Substitutions in a minibinder against a MarR family regulator

An isoleucine stands out among the charged and polar side chains along one helix of this target, a MarR family winged helix-turn-helix transcriptional regulator from Actinomycetes. Every structure and outcome described here came from a model's prediction, and none from an experiment.

Target sequence: MTDLKQLFSDLVRLEIELYDALDRRLRDDFGLPLSRFELMQVIARTEACRVYDIVSRLSITVGGVSKAVDRMEALGYCVRRSNPDDRRSSIIELTPAGESLVAEAVPVVDTELGIRLGAALPARSLQQLSATIATLRTANANADISANSNAEGAAT

Starting binder, 64 residues: MVYGISEEEIRRKVAKYRAAYARGKAEAGVDPDMEDSNSVEAPAPYRHLKYYEYLLDLHLQQQQ

The two are predicted to dock like this:
């Protein structure tokens, strides 16, 4: 019988270990914290990206996102421009330098994940894991919708 | 032990992620004028620190 508390602990620790590996690799190769890489990817993938789009995607505060964008702008990786649809917000875009950095970093991230996940498991096992995780994420999203303030016992 | 992790290892991880969180904040240029001291500029190392702090709390509760 599966020990669900141990499983949860193992999932959390695995995420931490993977995050550390990617963060270390990006810092070593590019001086690039993984958190900044993730922010840049959200900007690159989001048409007419606003601070609130980043907040929603990365679950960090508005103030935290705004400071991170300021830092990236100072480093030359992004710019803010006027939002024609809402003058109270800015549209954030990567500069050519920011786009190049992301493009160079993506294959390095892919290589590190290949080492950490791809080399550790056969391809069919990775496919099964991915499908199982997607199933769990969907089930938990539905449970949150149904079980309002009574969503207890889900985190143990 | 909590989930197969000794107290010594848990404390080592807490120290590691406390340092990682401080580094992440420094890299984000934490603004001392920022009213919201709960503004998390380095959310991943913050979550990692909080997880190991949680494991430490569980370990200490088991000792009663």
């Amino acid at each position: 019988m599966t020990d669900l508390k141990q499983l949860f602990s193992d999932l959390v620790r695995l995420e931490i270990e993977l995050y550390d590996a990617l963060d270390r690799r990006l810092r070593d190769d590019f001086g690039l914290p993984l958190s900044r890489f993730e922010l840049m990817q959200v900007i690159a993938r989001t048409e007419a990206c606003r601070v609130y789009d980043i907040v929603s995607r990365l679950s960090i505060t508005v103030g935290g996102v705004s400071k991170a964008v300021d830092r990236m702008e100072a480093l030359g990786y992004c710019v803010r421009r006027s939002n024609p649809d809402d003058r109270r917000s800015s549209i954030i875009e990567l500069t050519p330098a920011g786009e190049s950095l992301v493009a160079e970093a993506v294959p390095v991230v892919d290589t590190e994940l290949g080492i950490r996940l791809g080399a550790a498991l056969p391809a069919r096992s990775l496919q099964q894991l991915s499908a199982t995780i997607a199933t769990l994420r969907t089930a938990n999203a539905n449970a949150d919708i149904s079980a309002n303030s009574n969503a207890e016992g889900a985190a143990t | 032990m909590v989930y197969g992790i000794s107290e010594e290892e848990i404390r080592r991880k807490v120290a590691k992620y406390r340092a990682a969180y401080a580094r992440g904040k420094a890299e984000a240029g934490v603004d001392p004028d920022m009213e919201d001291s709960n503004s998390v500029e380095a959310p991943a190392p913050y979550r990692h620190l909080k997880y190991y702090e949680y494991l430490l709390d569980l370990h200490l509760q088991q000792q009663q």

That isoleucine, I16, was initially covered by Y17 from the binder's first helix and by H48 and Y52 from its second. Around them, the binder formed salt bridges to the target's R13, E15, D20, D23 and R27. This design served as the first running best.

1. The mutant with A to K at position 20 was set against the running best, and its predicted binding was superior. The alanine, in the binder's first helix, had made no lasting contact. Lysine reached far enough to form a salt bridge with the target's D20, which probably explained the gain. The substitution was carried forward.

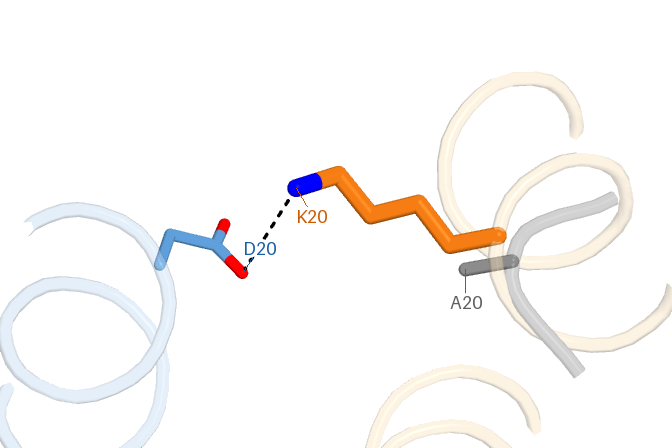
A to K at position 20 beside the target's D20, with the old side chain gray, the new one orange and target residues blue. The close-ups each come from a single predicted structure, whose polar contacts are dashed; a bond that most other predictions lack is treated as absent in the text.

2. Benchmarked against the running best, the mutant with E to P at position 27 and N to D at position 38 ranked far lower for predicted binding. The binder's E27 had paired with the target's R27 and made a backbone hydrogen bond to its R71, while the loop residue N38 had made one to the target's T61. The mutant could not be placed reliably. Proline may have disturbed the first helix, but neither substitution was tested alone.

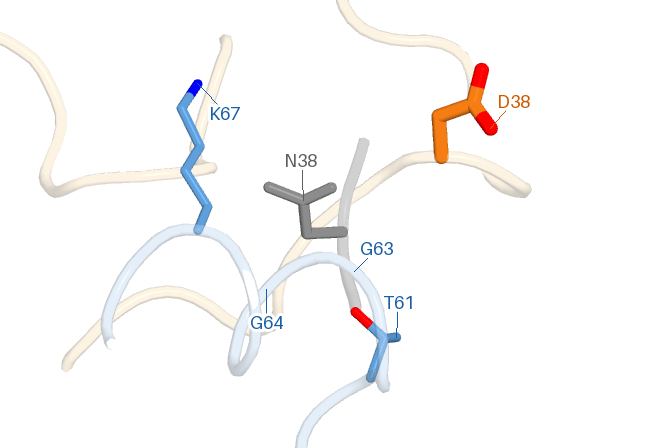
N to D at position 38 near the target's T61, G63, G64 and K67, with the mutant laid onto the earlier pose.

3. Where R to P was made at position 47, predicted affinity fell sharply. The arginine had formed a salt bridge from the second helix to the target's E15, and the mutant had no dependable binding position. Proline removed the charge and also lacks the backbone NH that a helix uses, so damage to the helix was a plausible cause.

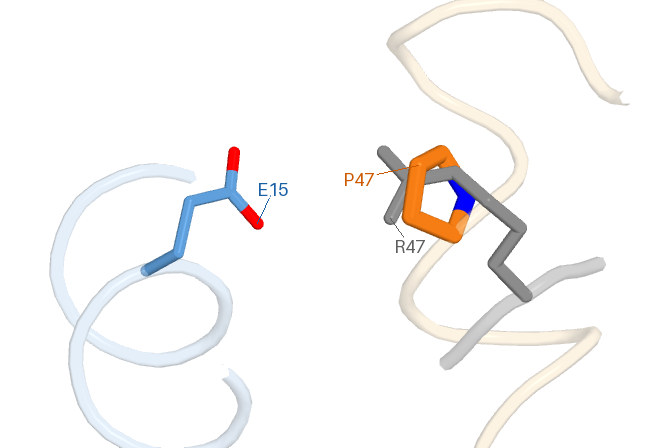
R to P at position 47, with the target's E15.

4. The mutant with S to T at position 6 and D to A at position 31 was compared with the running best, and its predicted binding was far superior. Neither loop position held a stable contact before or after. Elsewhere, the binder's E27 gained a backbone hydrogen bond to the target's R36 and its E41 settled against that arginine, while its H48 lost a hydrogen bond to the target's E15. The effect was presumably indirect and could not be assigned to either substitution. Both were kept.

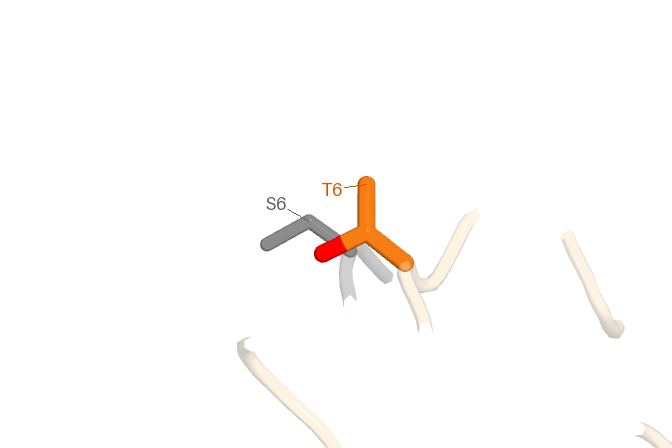
S to T at position 6, with no target residue close enough to draw.

5. Against the running best, the mutant with Y to K at position 3 and G to A at position 4 ranked lower for predicted binding. The tyrosine had lain across the target's K5, Q6 and S9, and the glycine had grazed Q6. Neither replacement engaged the target. The binder's I5 also left the target's R13, and the new contacts with R36 vanished, although the H48 hydrogen bond returned. Either the lost ring or a less flexible loop could have been responsible.

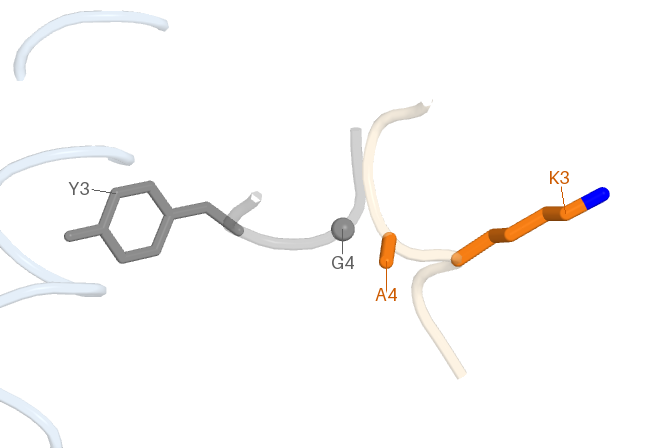
Y to K at position 3 and G to A at position 4, with the old binder laid onto the new pose and no target residue close enough to draw.

6. With Y to I at position 51, predicted affinity dropped steeply. From the second helix, the tyrosine had rested against the target's V12, R13 and I16 and hydrogen-bonded to its S9. No trustworthy complex emerged for the mutant. Isoleucine is shorter and has neither ring nor hydroxyl, which suggested that this patch needed more than hydrophobicity alone.

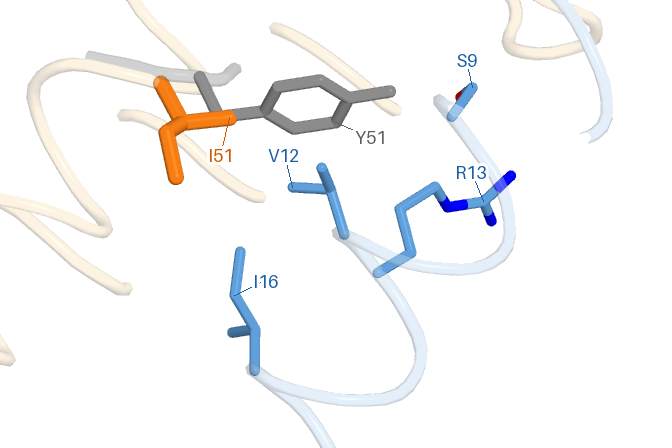
Y to I at position 51, with the target's S9, V12, R13 and I16.

7. The mutant with R to M at position 23 was set against the running best, and its predicted binding was indistinguishable. This first-helix arginine had formed a salt bridge with the target's D23 but also leaned on the like-charged R27. Methionine kept the contact with R27 while giving up both attraction and repulsion, which may have cancelled out. The arginine stayed.

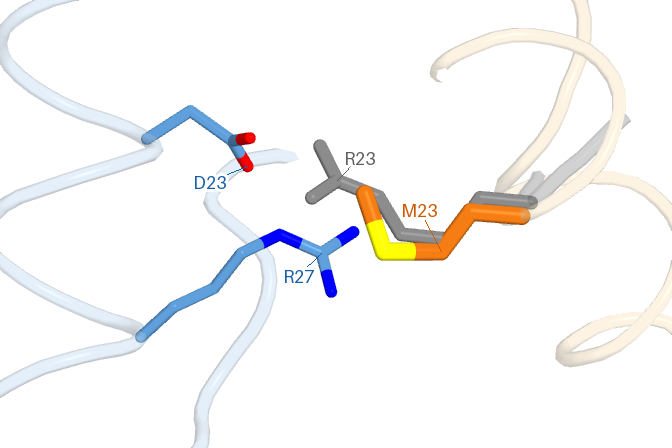
R to M at position 23, with the target's D23 and R27.

8. Benchmarked against the running best, the mutant with G to E at position 4 ranked lower for predicted binding. Glycine had brushed the target's Q6, whereas glutamate found no partner. The neighbouring binder residue Y3 lost its contact with the target's K5 and its backbone hydrogen bond to Q6, though H48 again bonded to the target's E15. Both mutants that replaced this glycine fared worse, so its flexibility may have helped seat the tyrosine.

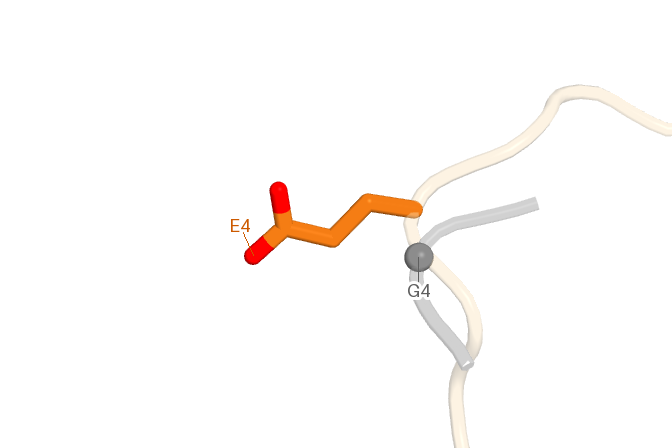
G to E at position 4, with no target residue close enough to draw.

9. Where V to G was made at position 40, predicted affinity fell a long way. The valine, in the loop between the binder's helices, had nestled against the target's S35 and A68, with a backbone hydrogen bond to S35. Glycine kept none of this. The binder's N38 lost its hydrogen bond to the target's T61 and its E41 let go of R36, even as the H48 hydrogen bond reappeared. The valine seemed to anchor the loop.

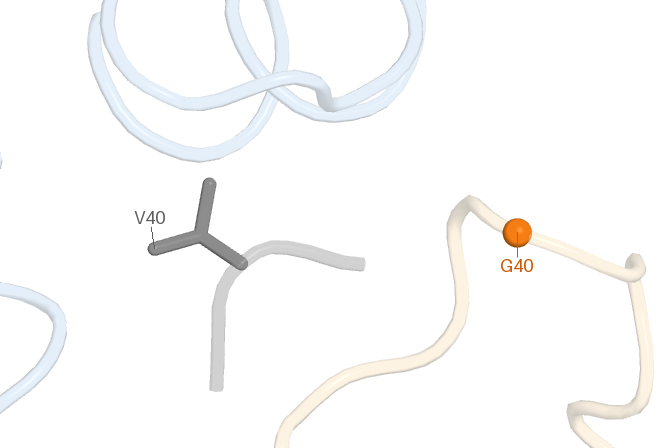
V to G at position 40, with the old binder laid onto the new pose and no target residue close enough to draw.

10. The mutant with P to A at position 43 was set against the running best, and its predicted binding was far superior. The proline, near the start of the second helix, had no persistent contact, and alanine only skimmed the target's I60. The binder's H48 regained its hydrogen bond to the target's E15, while N38 lost its bond to T61. These changes hardly explained so large a gain, and relief of a backbone constraint was one possibility. This mutant became the running best.

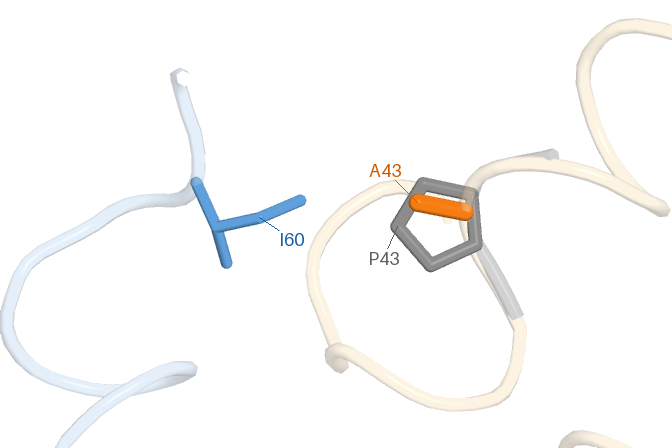
P to A at position 43, with the target's I60.

11. Against the running best, the mutant with I to D at position 5 ranked about equally for predicted binding. In the N-terminal loop, a nonpolar contact with the target's R13 gave way to a salt bridge with the same residue, and the binder's Y3 lost its backbone hydrogen bond to Q6. Arginine offers both an aliphatic stem and a charged tip, and either apparently served. The substitution was not kept.

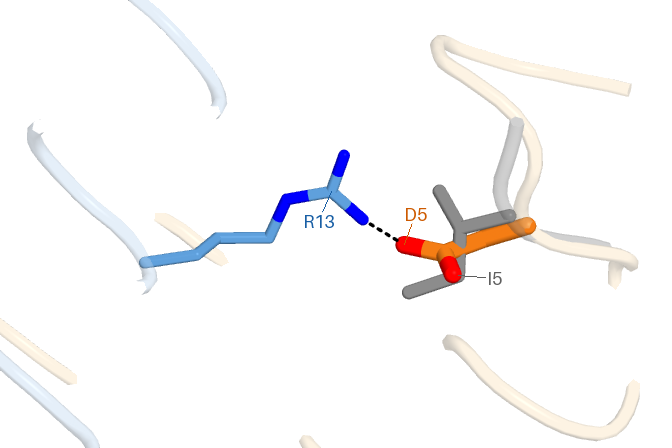
I to D at position 5, with the target's R13.

12. With E to A at position 41 and Y to W at position 51, predicted affinity declined sharply. The loop glutamate had formed salt bridges with the target's R36 and R71, whereas alanine merely grazed S35. Tryptophan still covered the target's S9, V12 and I16 and reached F8, but lost the S9 hydrogen bond and the R13 contact. The binder's V40 picked up the target's V65, while its E27 and A28 lost backbone hydrogen bonds to R36 and R71. Either substitution could have contributed.

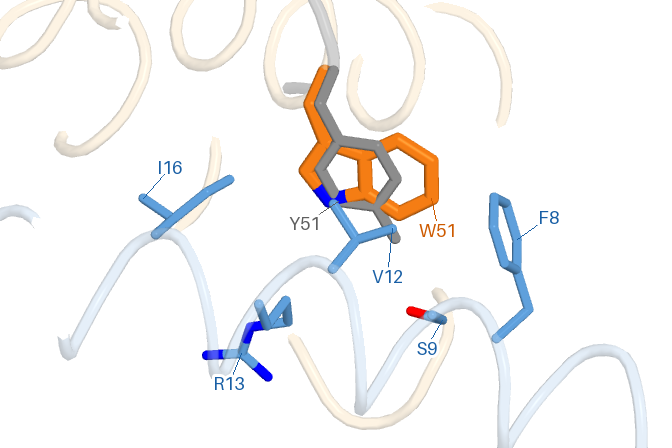
Y to W at position 51, with the target's F8, S9, V12, R13 and I16.

13. The mutant with Y to E at position 17 and E to H at position 41 was compared with the running best, and its predicted binding was far inferior. The tyrosine had covered the target's I16 and hydrogen-bonded to its D20. Glutamate scarcely reached I16 and put a negative charge near that acid. Histidine stayed against the target's R36 and hydrogen-bonded to S35, but made no salt bridge. The backbone bonds of the binder's E27 and A28 went again, and its V40 left the target's I60. The two effects could not be separated.

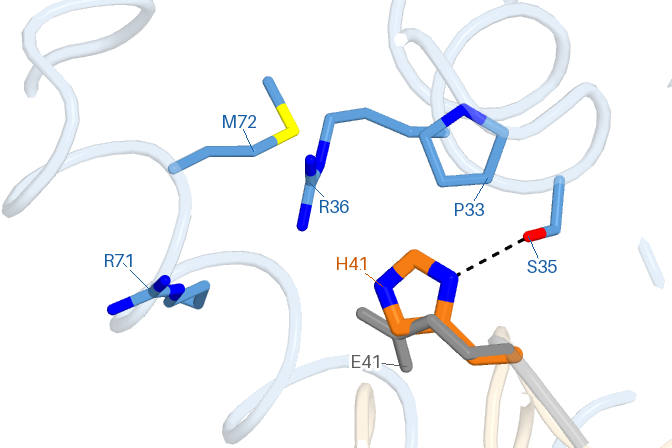
E to H at position 41, with the target's P33, S35, R36, R71 and M72.

14. Benchmarked against the running best, the mutant with E to L at position 41 ranked lower for predicted binding. Leucine traded the salt bridges to the target's R36 and R71 for a nonpolar contact with P33. The binder's V40 gained a backbone hydrogen bond to the target's S35, but E27, A28 and H48 lost hydrogen bonds. Every replacement at position 41 coincided with those E27 and A28 losses, suggesting that the carboxylate held the arginines within reach of the first helix.

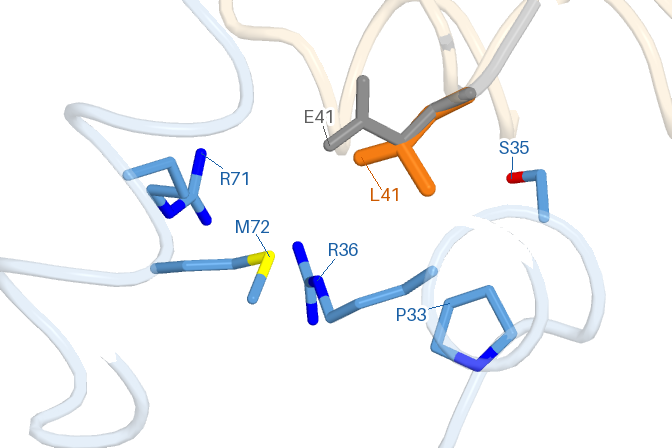
E to L at position 41, with the target's P33, S35, R36, R71 and M72.

15. Where H to Q was made at position 48, predicted affinity was essentially preserved. Glutamine remained against the target's I16 but dropped the histidine's contact with Y19 and its hydrogen bond to E15. That bond had come and gone without tracking the outcomes, so it probably contributed little. The histidine was retained.

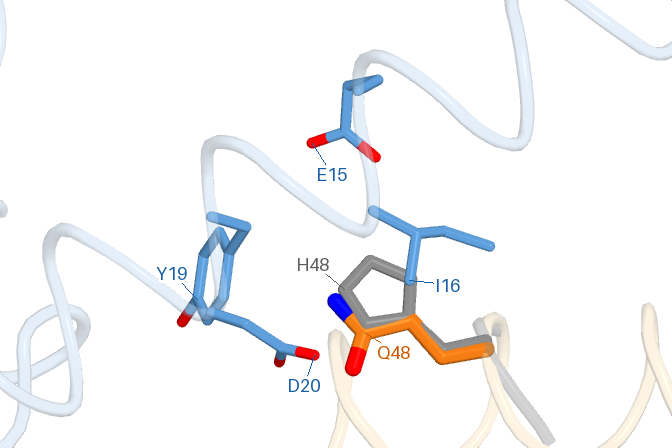
H to Q at position 48, with the target's E15, I16, Y19 and D20.

16. The mutant with I to L at position 5 was set against the running best, and its predicted binding was much the same. Leucine lay against the target's R13 as isoleucine had. As with aspartate here, the binder's Y3 lost its backbone hydrogen bond to Q6 at no evident cost. The running best was unchanged.

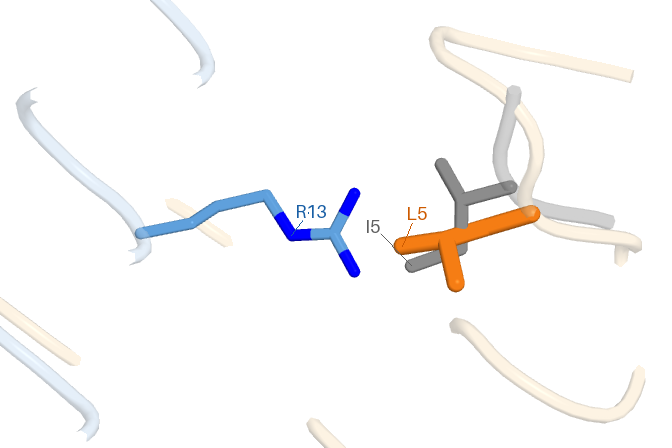
I to L at position 5, with the target's R13.

The best design overall was mutant 10, which carried S to T at position 6, A to K at position 20, D to A at position 31 and P to A at position 43. Its interface was modelled with confidence, and its predicted binding was far better than that of the starting design.

Final binder: MVYGITEEEIRRKVAKYRAKYARGKAEAGVAPDMEDSNSVEAAAPYRHLKYYEYLLDLHLQQQQ

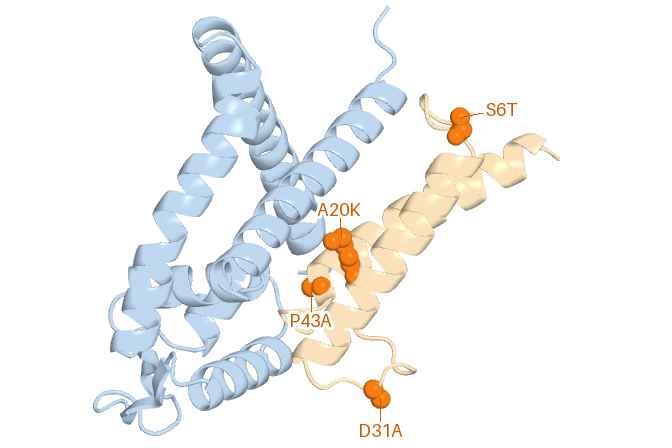
The final complex, with the target pale blue, the binder pale orange and side chains that differ from the start as orange spheres.

Taken together, the predictions favored aromatic cover over the target's V12 and I16, with tyrosine at binder position 51 also hydrogen-bonding to S9. The binder's Y17 and Y52 completed that cover, although neither was changed alone. The target's D20 was best met by lysine at position 20. In the connecting loop, the predictions favored valine at 40 against the target's S35, I60 and A68, and an acid at 41 facing R36 and R71, followed by alanine rather than proline at 43. They also favored glycine at 4 beside Y3, and the pairing of T6 with A31. Positions 5, 23 and 48 tolerated the replacements tried. The changes to avoid, on these predictions, were proline within the second helix at 47, a small aliphatic residue at 51, and removal of either the valine at 40 or the negative charge at 41.